# Fitting a minibinder to a HIT domain surface

How do you grip a surface that mixes flexible, charged side chains with exposed backbone and oily patches? Polar groups give up water when they are covered and need new partners, while hydrocarbon needs a neighbor of matching shape. That is the problem posed by this site on a HIT domain-containing protein from the Parcubacteria group.

Target sequence: MKKKPLVEMSHARVSAQKKRMAECQRLNVCPLCWENLEEWHNAPVIKKGKFWVITENDYPYKGSLHHYLAIYKEHISSIAELKKGASEELFSLFSRFCAEKKIEGASILLRFGEMDYTGASISHLHAHIISGASKKKIENSVKFPDSFIISVLGYKTPE

The starting minibinder, 93 residues long: MSDLKDEIMENEDKILMVDASYLRDGDDISADANIQFLNGKQLLIEGEDSDWTGYVYDDASSAEPDSVIKSKIDPEKQGDKLKAFFKAVFKLV

Computed backbone of the complex, before any changes:
Amino acid sequence: MKKKPLVEMSHARVSAQKKRMAECQRLNVCPLCWENLEEWHNAPVIKKGKFWVITENDYPYKGSLHHYLAIYKEHISSIAELKKGASEELFSLFSRFCAEKKIEGASILLRFGEMDYTGASISHLHAHIISGASKKKIENSVKFPDSFIISVLGYKTPE
Amino acid sequence: MSDLKDEIMENEDKILMVDASYLRDGDDISADANIQFLNGKQLLIEGEDSDWTGYVYDDASSAEPDSVIKSKIDPEKQGDKLKAFFKAVFKLV
């Protein structure tokens, strides 16, 4: 029986991330679990709630102005397993954090469940906060993909 | 036009997926790109300022690349040299 994977290395965007994920998989260590976070995540924790912690992404998408993670303190992979109050805390932390950082607009990306469906690299539940430039500041000569932050949301079924 | 975009389009019939960010700031270009191919290979392209690296994985789930191409590209001459770099990397997939 194969162990359930902690990471999906093919989904890493940079080679350093892929090597770190491979080491975590070899050692059977989740890099986002609270007890491992200090050793395996380079950026420090900048906000700490009852259920979530906020940190910078070690591997931010190029072109983003802000890229933070909200990491759930317990090792779960599904939003169905969130404890009571965890969802309220997540959005309260996001709201306060964005106000403090003067983030005028952002996207929240929370992938959950099987990584083969979502493009997620790490199974431990975490939410991204990603913010880029204002669309009004983009010159009309800049086109796809040069003006966009792009990520996989899912895969089309074969026809 | 992005030279990476041009090479992706030229190879689109071989490509399974692209997950990438690309930034142009004047003459400075940076990128991180994960390109997976129908033959099971993966290409990771990383660039910042003058330092560009292509990592070729014969198997996308492998931890270690099978080929690595590095290039130091003068910021003042990035256009033609970046195009040549991307062509060299895509020849290995």

The binder meets the site with four strands, its first helix and nearby loops. Each step alters the best design so far, called the parent. Every structure and every effect on binding described here comes from computation, with no experiment behind it. Target residues are labelled as such, and all others belong to the binder.

## The binder's loop and strand faces

Step 1. True or false: the S61K variant binds the target less tightly than the starting design does.

Result: False; predicted binding is roughly equal. In its loop, S61 only grazes target M9, whereas lysine forms a salt bridge with target E8. The pairing may repay little more than the cost of shedding water and restraining a flexible side chain. The change is not kept.

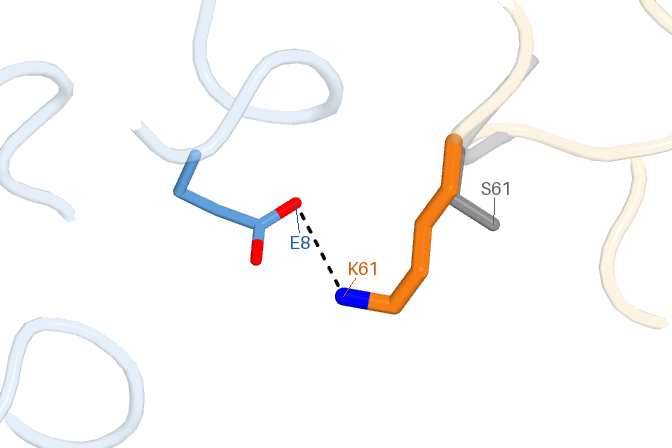
S61K beside target E8, with the old side chain in gray, the new one in orange and the target in blue. Throughout, dashed lines are the polar contacts of just the one model drawn; the discussion ignores those that don't recur across predictions.

Step 2. Suppose S21W and E46I are introduced together. What happens to binding?

Result: It is predicted to weaken. In the parent, S21 on strand 1 hydrogen-bonds to target R13 and the backbone of target K62. E46 on strand 3 lies against target V14 and hydrogen-bonds to target S15. The variant cannot be placed reliably, so its contacts are unknown. Trading polar groups for hydrophobic bulk is a plausible cost, but neither change can be blamed alone. The parent stays.

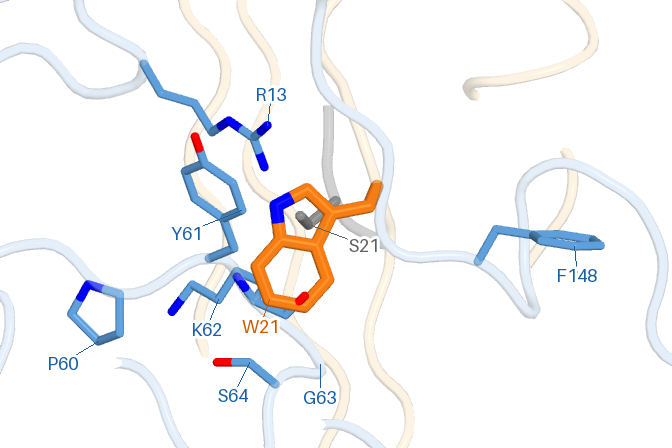
S21W laid onto the parent's pose, near target R13, Y61, K62 and F148.

Step 3. Could A33F with E48R weaken the interaction?

Result: Unlikely; it is expected to stay similar. Position 33 on strand 2 hardly reaches target R13 as either alanine or phenylalanine. On strand 3, E48R replaces a salt bridge to target K62 with a nearby like charge. Meanwhile D32 switches its salt bridge from target R13 to target K62, which may cushion the loss. Neither change is kept.

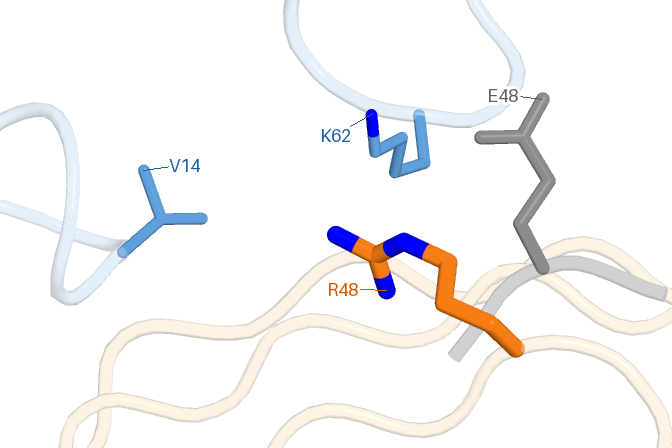
E48R with target V14 and K62.

## The first helix and strand 3

Step 4. What is the expected binding outcome of K5L?

Result: Improved binding is predicted. K5 on helix 1 rests against target P145, while leucine settles against target F148, a natural partner for a branched hydrocarbon. Y22 also gains packing and a backbone-to-backbone hydrogen bond with target F148, and S21 meets target I149. These gains apparently outweigh lost contacts with target V14, D146 and V152. K5L joins the parent.

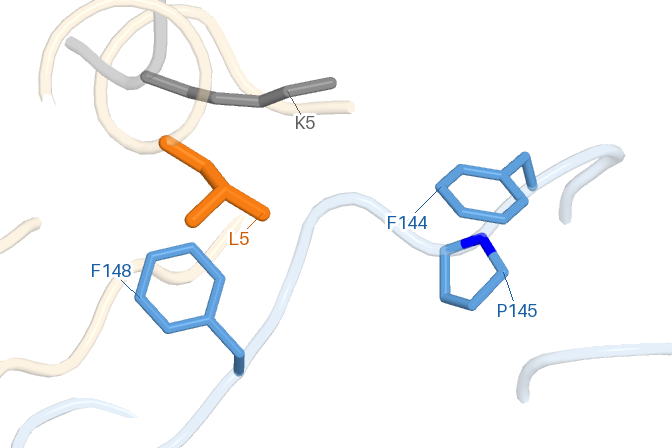
K5L among target F144, P145 and F148.

Step 5. In your opinion, does E46K push affinity up or down?

Result: Down, and the predicted drop is large. Glutamate touches target V14 and hydrogen-bonds to both the backbone and side chain of target S15. Lysine cannot accept those bonds and finds no lasting contact. The D19 salt bridge and S21 hydrogen bond to target R13 disappear too, suggesting that the disturbance spreads across the sheet. E46 stays.

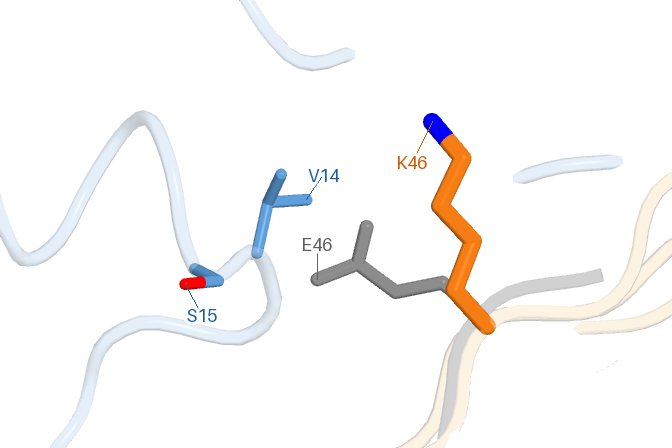
E46K next to target V14 and S15.

Step 6. True or false: the L44M variant binds less tightly than the parent.

Result: True, its modelled binding is weaker. L44 on strand 3 sits against target V14 and S15. Methionine additionally reaches target A12 and R13, but N34 loses its packing with target A12, and L5 leaves target F148. The longer, more flexible side chain may win its contacts at the expense of others. Leucine is retained.

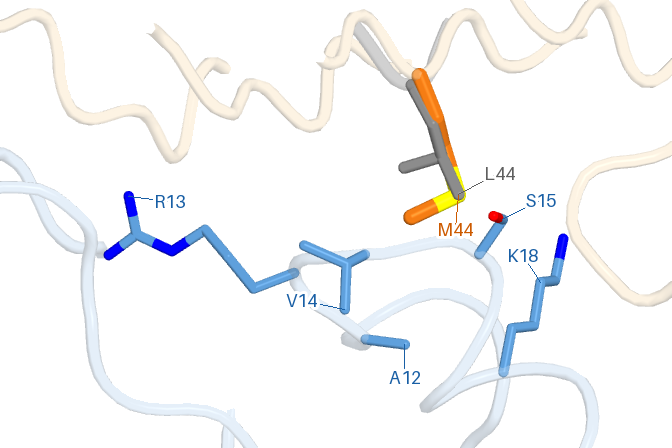
L44M with target A12, R13, V14, S15 and K18.

## Strands 1 and 2 and the periphery

Step 7. Suppose V18A is introduced. How does binding respond?

Result: It is expected to weaken. V18 on strand 1 only brushes target I150 and V152, and alanine keeps just the faint contact with target V152. L5 also slips from target F148 back to target P145, so valine may help position this part of the binder despite touching little itself. V18 stays.

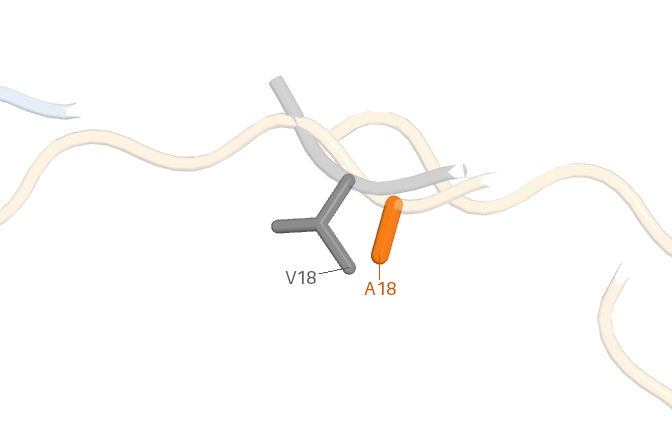
V18A, with no target residue near enough to draw.

Step 8. Could S62R weaken the interaction with the target?

Result: Unlikely; it is predicted to strengthen it. Either residue at this loop position hydrogen-bonds to target K18 through its own backbone, so the local contact does not explain the gain. Elsewhere, S2 gains a backbone bond with target P145, L4 meets target F148 and L5 meets target F144, while some contacts, including a salt bridge from R24 to target D146, are lost. S62R is carried forward alongside K5L.

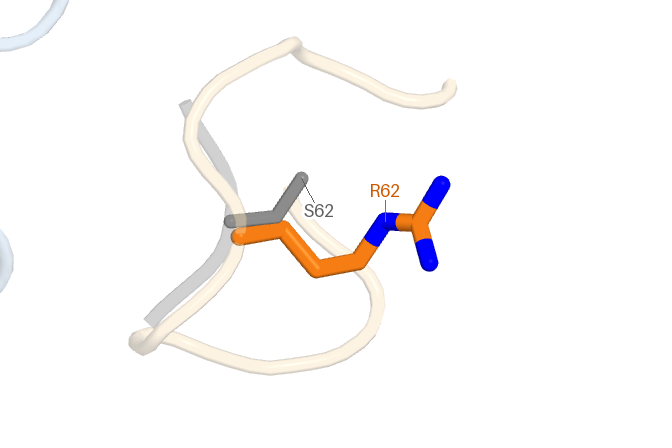
S62R, with no target residue within drawing range.

Step 9. What binding outcome would you expect from N34D?

Result: Greatly diminished binding is predicted. N34 on strand 2 hydrogen-bonds to the backbone of target S10 and A12 and nestles against target A12 and R13. The variant has no dependable modelled arrangement. Aspartate is almost the same shape but lacks the amide's hydrogen-bond donor, so it probably cannot satisfy a backbone carbonyl here. The parent keeps N34.

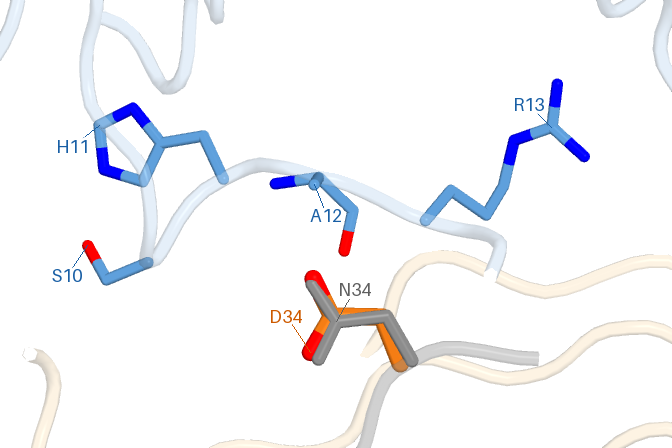
N34D beside target S10, H11, A12 and R13.

Step 10. Which way do you think E12R and L23Y together move affinity?

Result: Up, according to the prediction. Position 12 on helix 1 has no persistent target contact before or after. Position 23 on strand 1 covers target K62 and G63 in both designs, and tyrosine's flat ring may suit that surface. D32 gains packing with target R13 and E64 with target K19, although the E48 salt bridge and contacts with target F144 and P145 go. The two changes cannot be credited separately, and both join the parent.

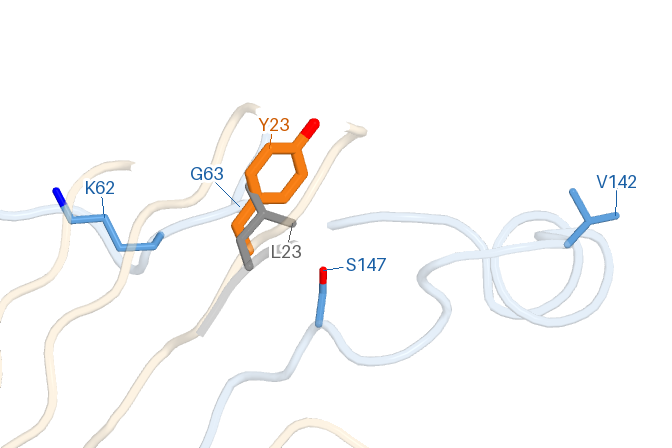
L23Y with target K62, G63, V142 and S147.

Step 11. True or false: V18A, made in this updated parent, loosens binding.

Result: True, computed binding is weaker again. Valine now packs against target I150, while alanine merely skims target I150, S151 and V152. Removing valine's methyl groups probably leaves this hydrophobic contact underfilled. E64 also loses its packing with target K19. Valine is retained.

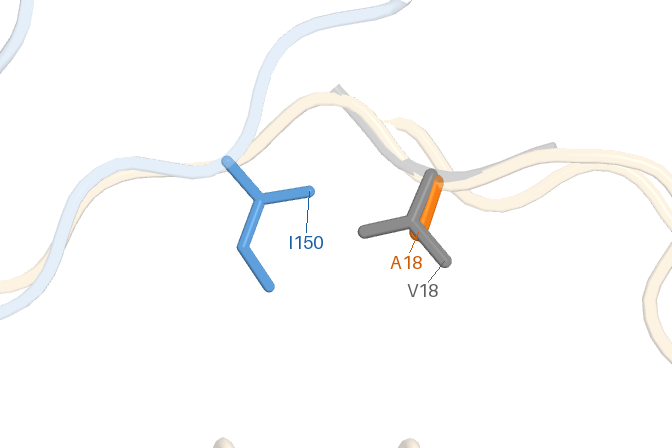
V18A beside target I150.

Step 12. Suppose the binder receives S30P and D32G. What becomes of its binding?

Result: It is predicted to weaken sharply. On strand 2, S30 leans on target K62, while D32 contacts target R13, V14 and K62 and forms a salt bridge with the arginine. No trustworthy placement emerges for the variant. Glycine removes the acid, proline removes a backbone donor, and both tend to destabilize strands, so either or both could be responsible. Neither is kept.

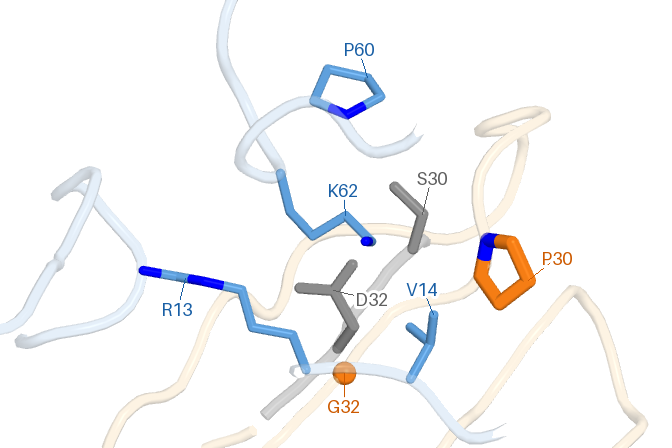
S30P and D32G near target R13, V14, P60 and K62.

## Around the target's helix

Step 13. Could L44R weaken the interaction?

Result: Yes, the predicted loss is large. In the current parent, leucine fits against target R13 and S15. Arginine hydrogen-bonds to target S15 and the backbone of target R13, but brings its positive charge close to target K18. Y55 loses contact with target S15, and E64 loses its packing and salt bridge with target K19. Repulsion and extra length probably cost more than the new bonds return. The parent stands.

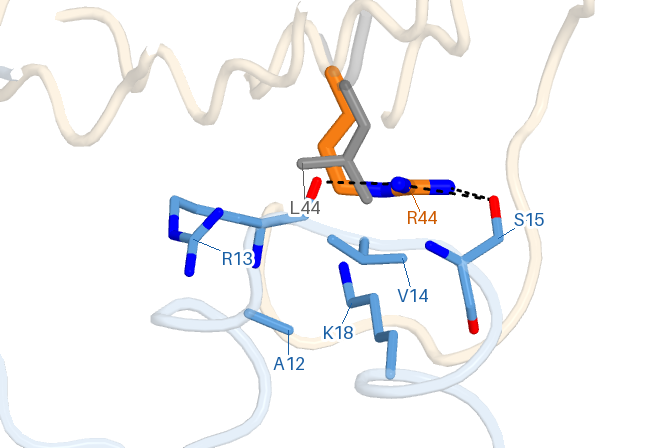
L44R among target A12, R13, V14, S15 and K18.

Step 14. What is the expected effect of L44K on binding?

Result: Much weaker binding is predicted. In place of leucine's fit against target R13 and S15, lysine lies along target V14, S15 and K18 and hydrogen-bonds to the backbone of target A12. Taken with methionine and arginine, this suggests that the position favors leucine's compact shape, with a further penalty for positive charge. L44 stays.

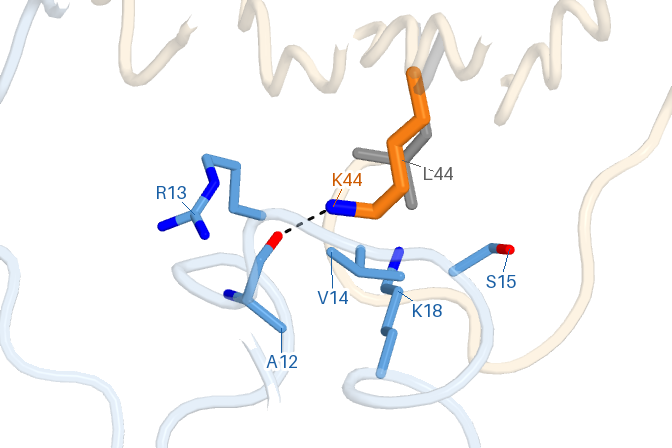
L44K facing target A12 through S15, and target K18.

Step 15. Would you say R62Y pushes affinity up or down?

Result: Neither, it seems; predicted affinity is about the same. Tyrosine preserves the backbone hydrogen bond to target K18, although E64 no longer packs against target K19. Since a neutral ring does about as well as arginine, the earlier gain over serine probably does not depend on positive charge. The parent keeps R62.

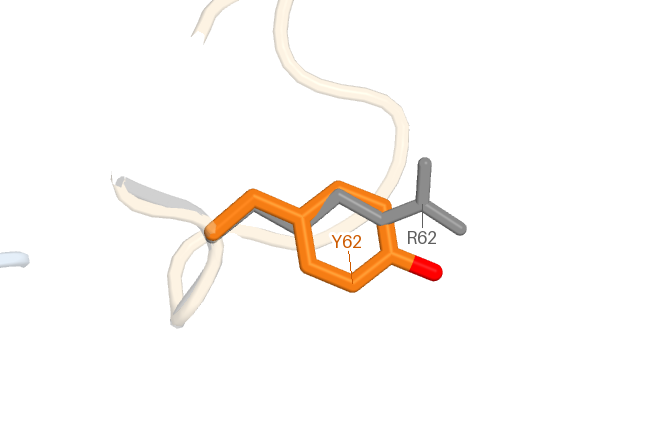
R62Y, with no target residue close enough to appear.

## Along strand 1

Step 16. True or false: the M17F variant holds the target less tightly than the parent does.

Result: True, it is predicted to bind less tightly. Methionine makes only glancing contact with target V152 and Y155. Phenylalanine presses against both and against target H11, and D19 gains a hydrogen bond to target S151. E64 loses its packing with target K19, but that also happens with R62Y at no evident cost, so the contacts leave this result unexplained. M17 is retained.

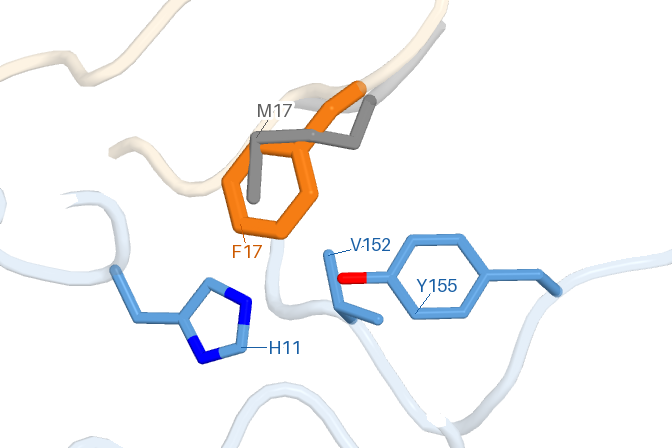
M17F with target H11, V152 and Y155.

Step 17. Suppose S21D is introduced. What happens to the interaction?

Result: It is expected to weaken. Serine fits among target Y61, K62 and I149 and hydrogen-bonds to the backbone of target K62. Aspartate adds a bond to the backbone of target G63 but gives up target I149, and Y23 loses its packing with target K62. A larger, charged group may disturb this junction even with a lysine nearby. S21 stays.

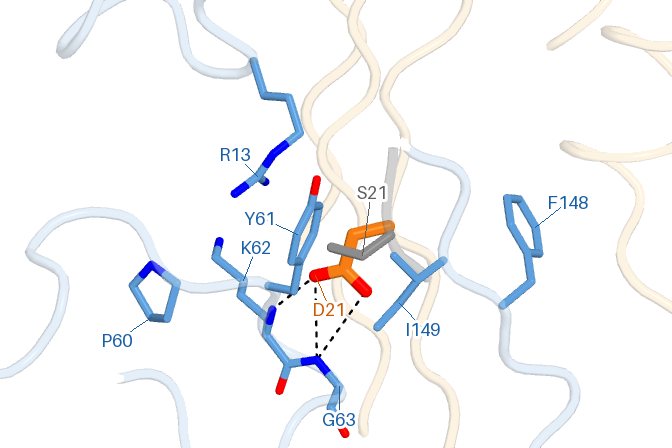
S21D surrounded by target R13, Y61, K62, G63 and I149.

## The whole interface

The best design is the parent formed in step 10, carrying K5L, E12R, L23Y and S62R. Its predicted binding is far better than that of the starting design, and its interface is modelled with confidence.

Final sequence: MSDLLDEIMENRDKILMVDASYYRDGDDISADANIQFLNGKQLLIEGEDSDWTGYVYDDASRAEPDSVIKSKIDPEKQGDKLKAFFKAVFKLV

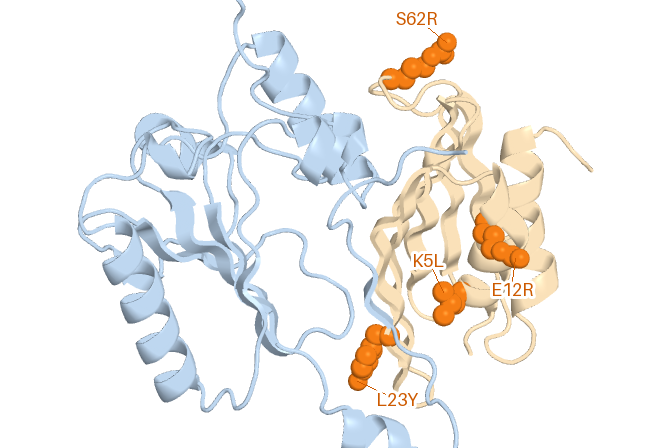
The final complex, with the target in pale blue, the binder in pale orange and side chains that differ from the start as orange spheres.

Against the target's hydrophobic stretch, the predictions favor leucine at binder position 5, facing target F148, and valine at 18, facing target I150. Backbone hydrogen bonds from A20 and Y22 pair strand 1 with that same stretch. Nearby, small neutral S21 is preferred to aspartate.

Along target S10 to K18, they favor an amide at 34 to bond with the backbone, leucine at 44 for compact packing, and glutamate at 46 to accept hydrogen bonds from target S15. Keeping S30 and the acidic D32 is supported only as a pair, as is adding R12 and Y23. At 62, arginine and tyrosine serve about equally.

The predictions argue most strongly against positive charge at 44 or 46, an acid at 34, and proline with glycine in strand 2. They also disfavor trimming V18 or putting phenylalanine at 17. On this surface, an added contact is often worth less than the fit it displaces.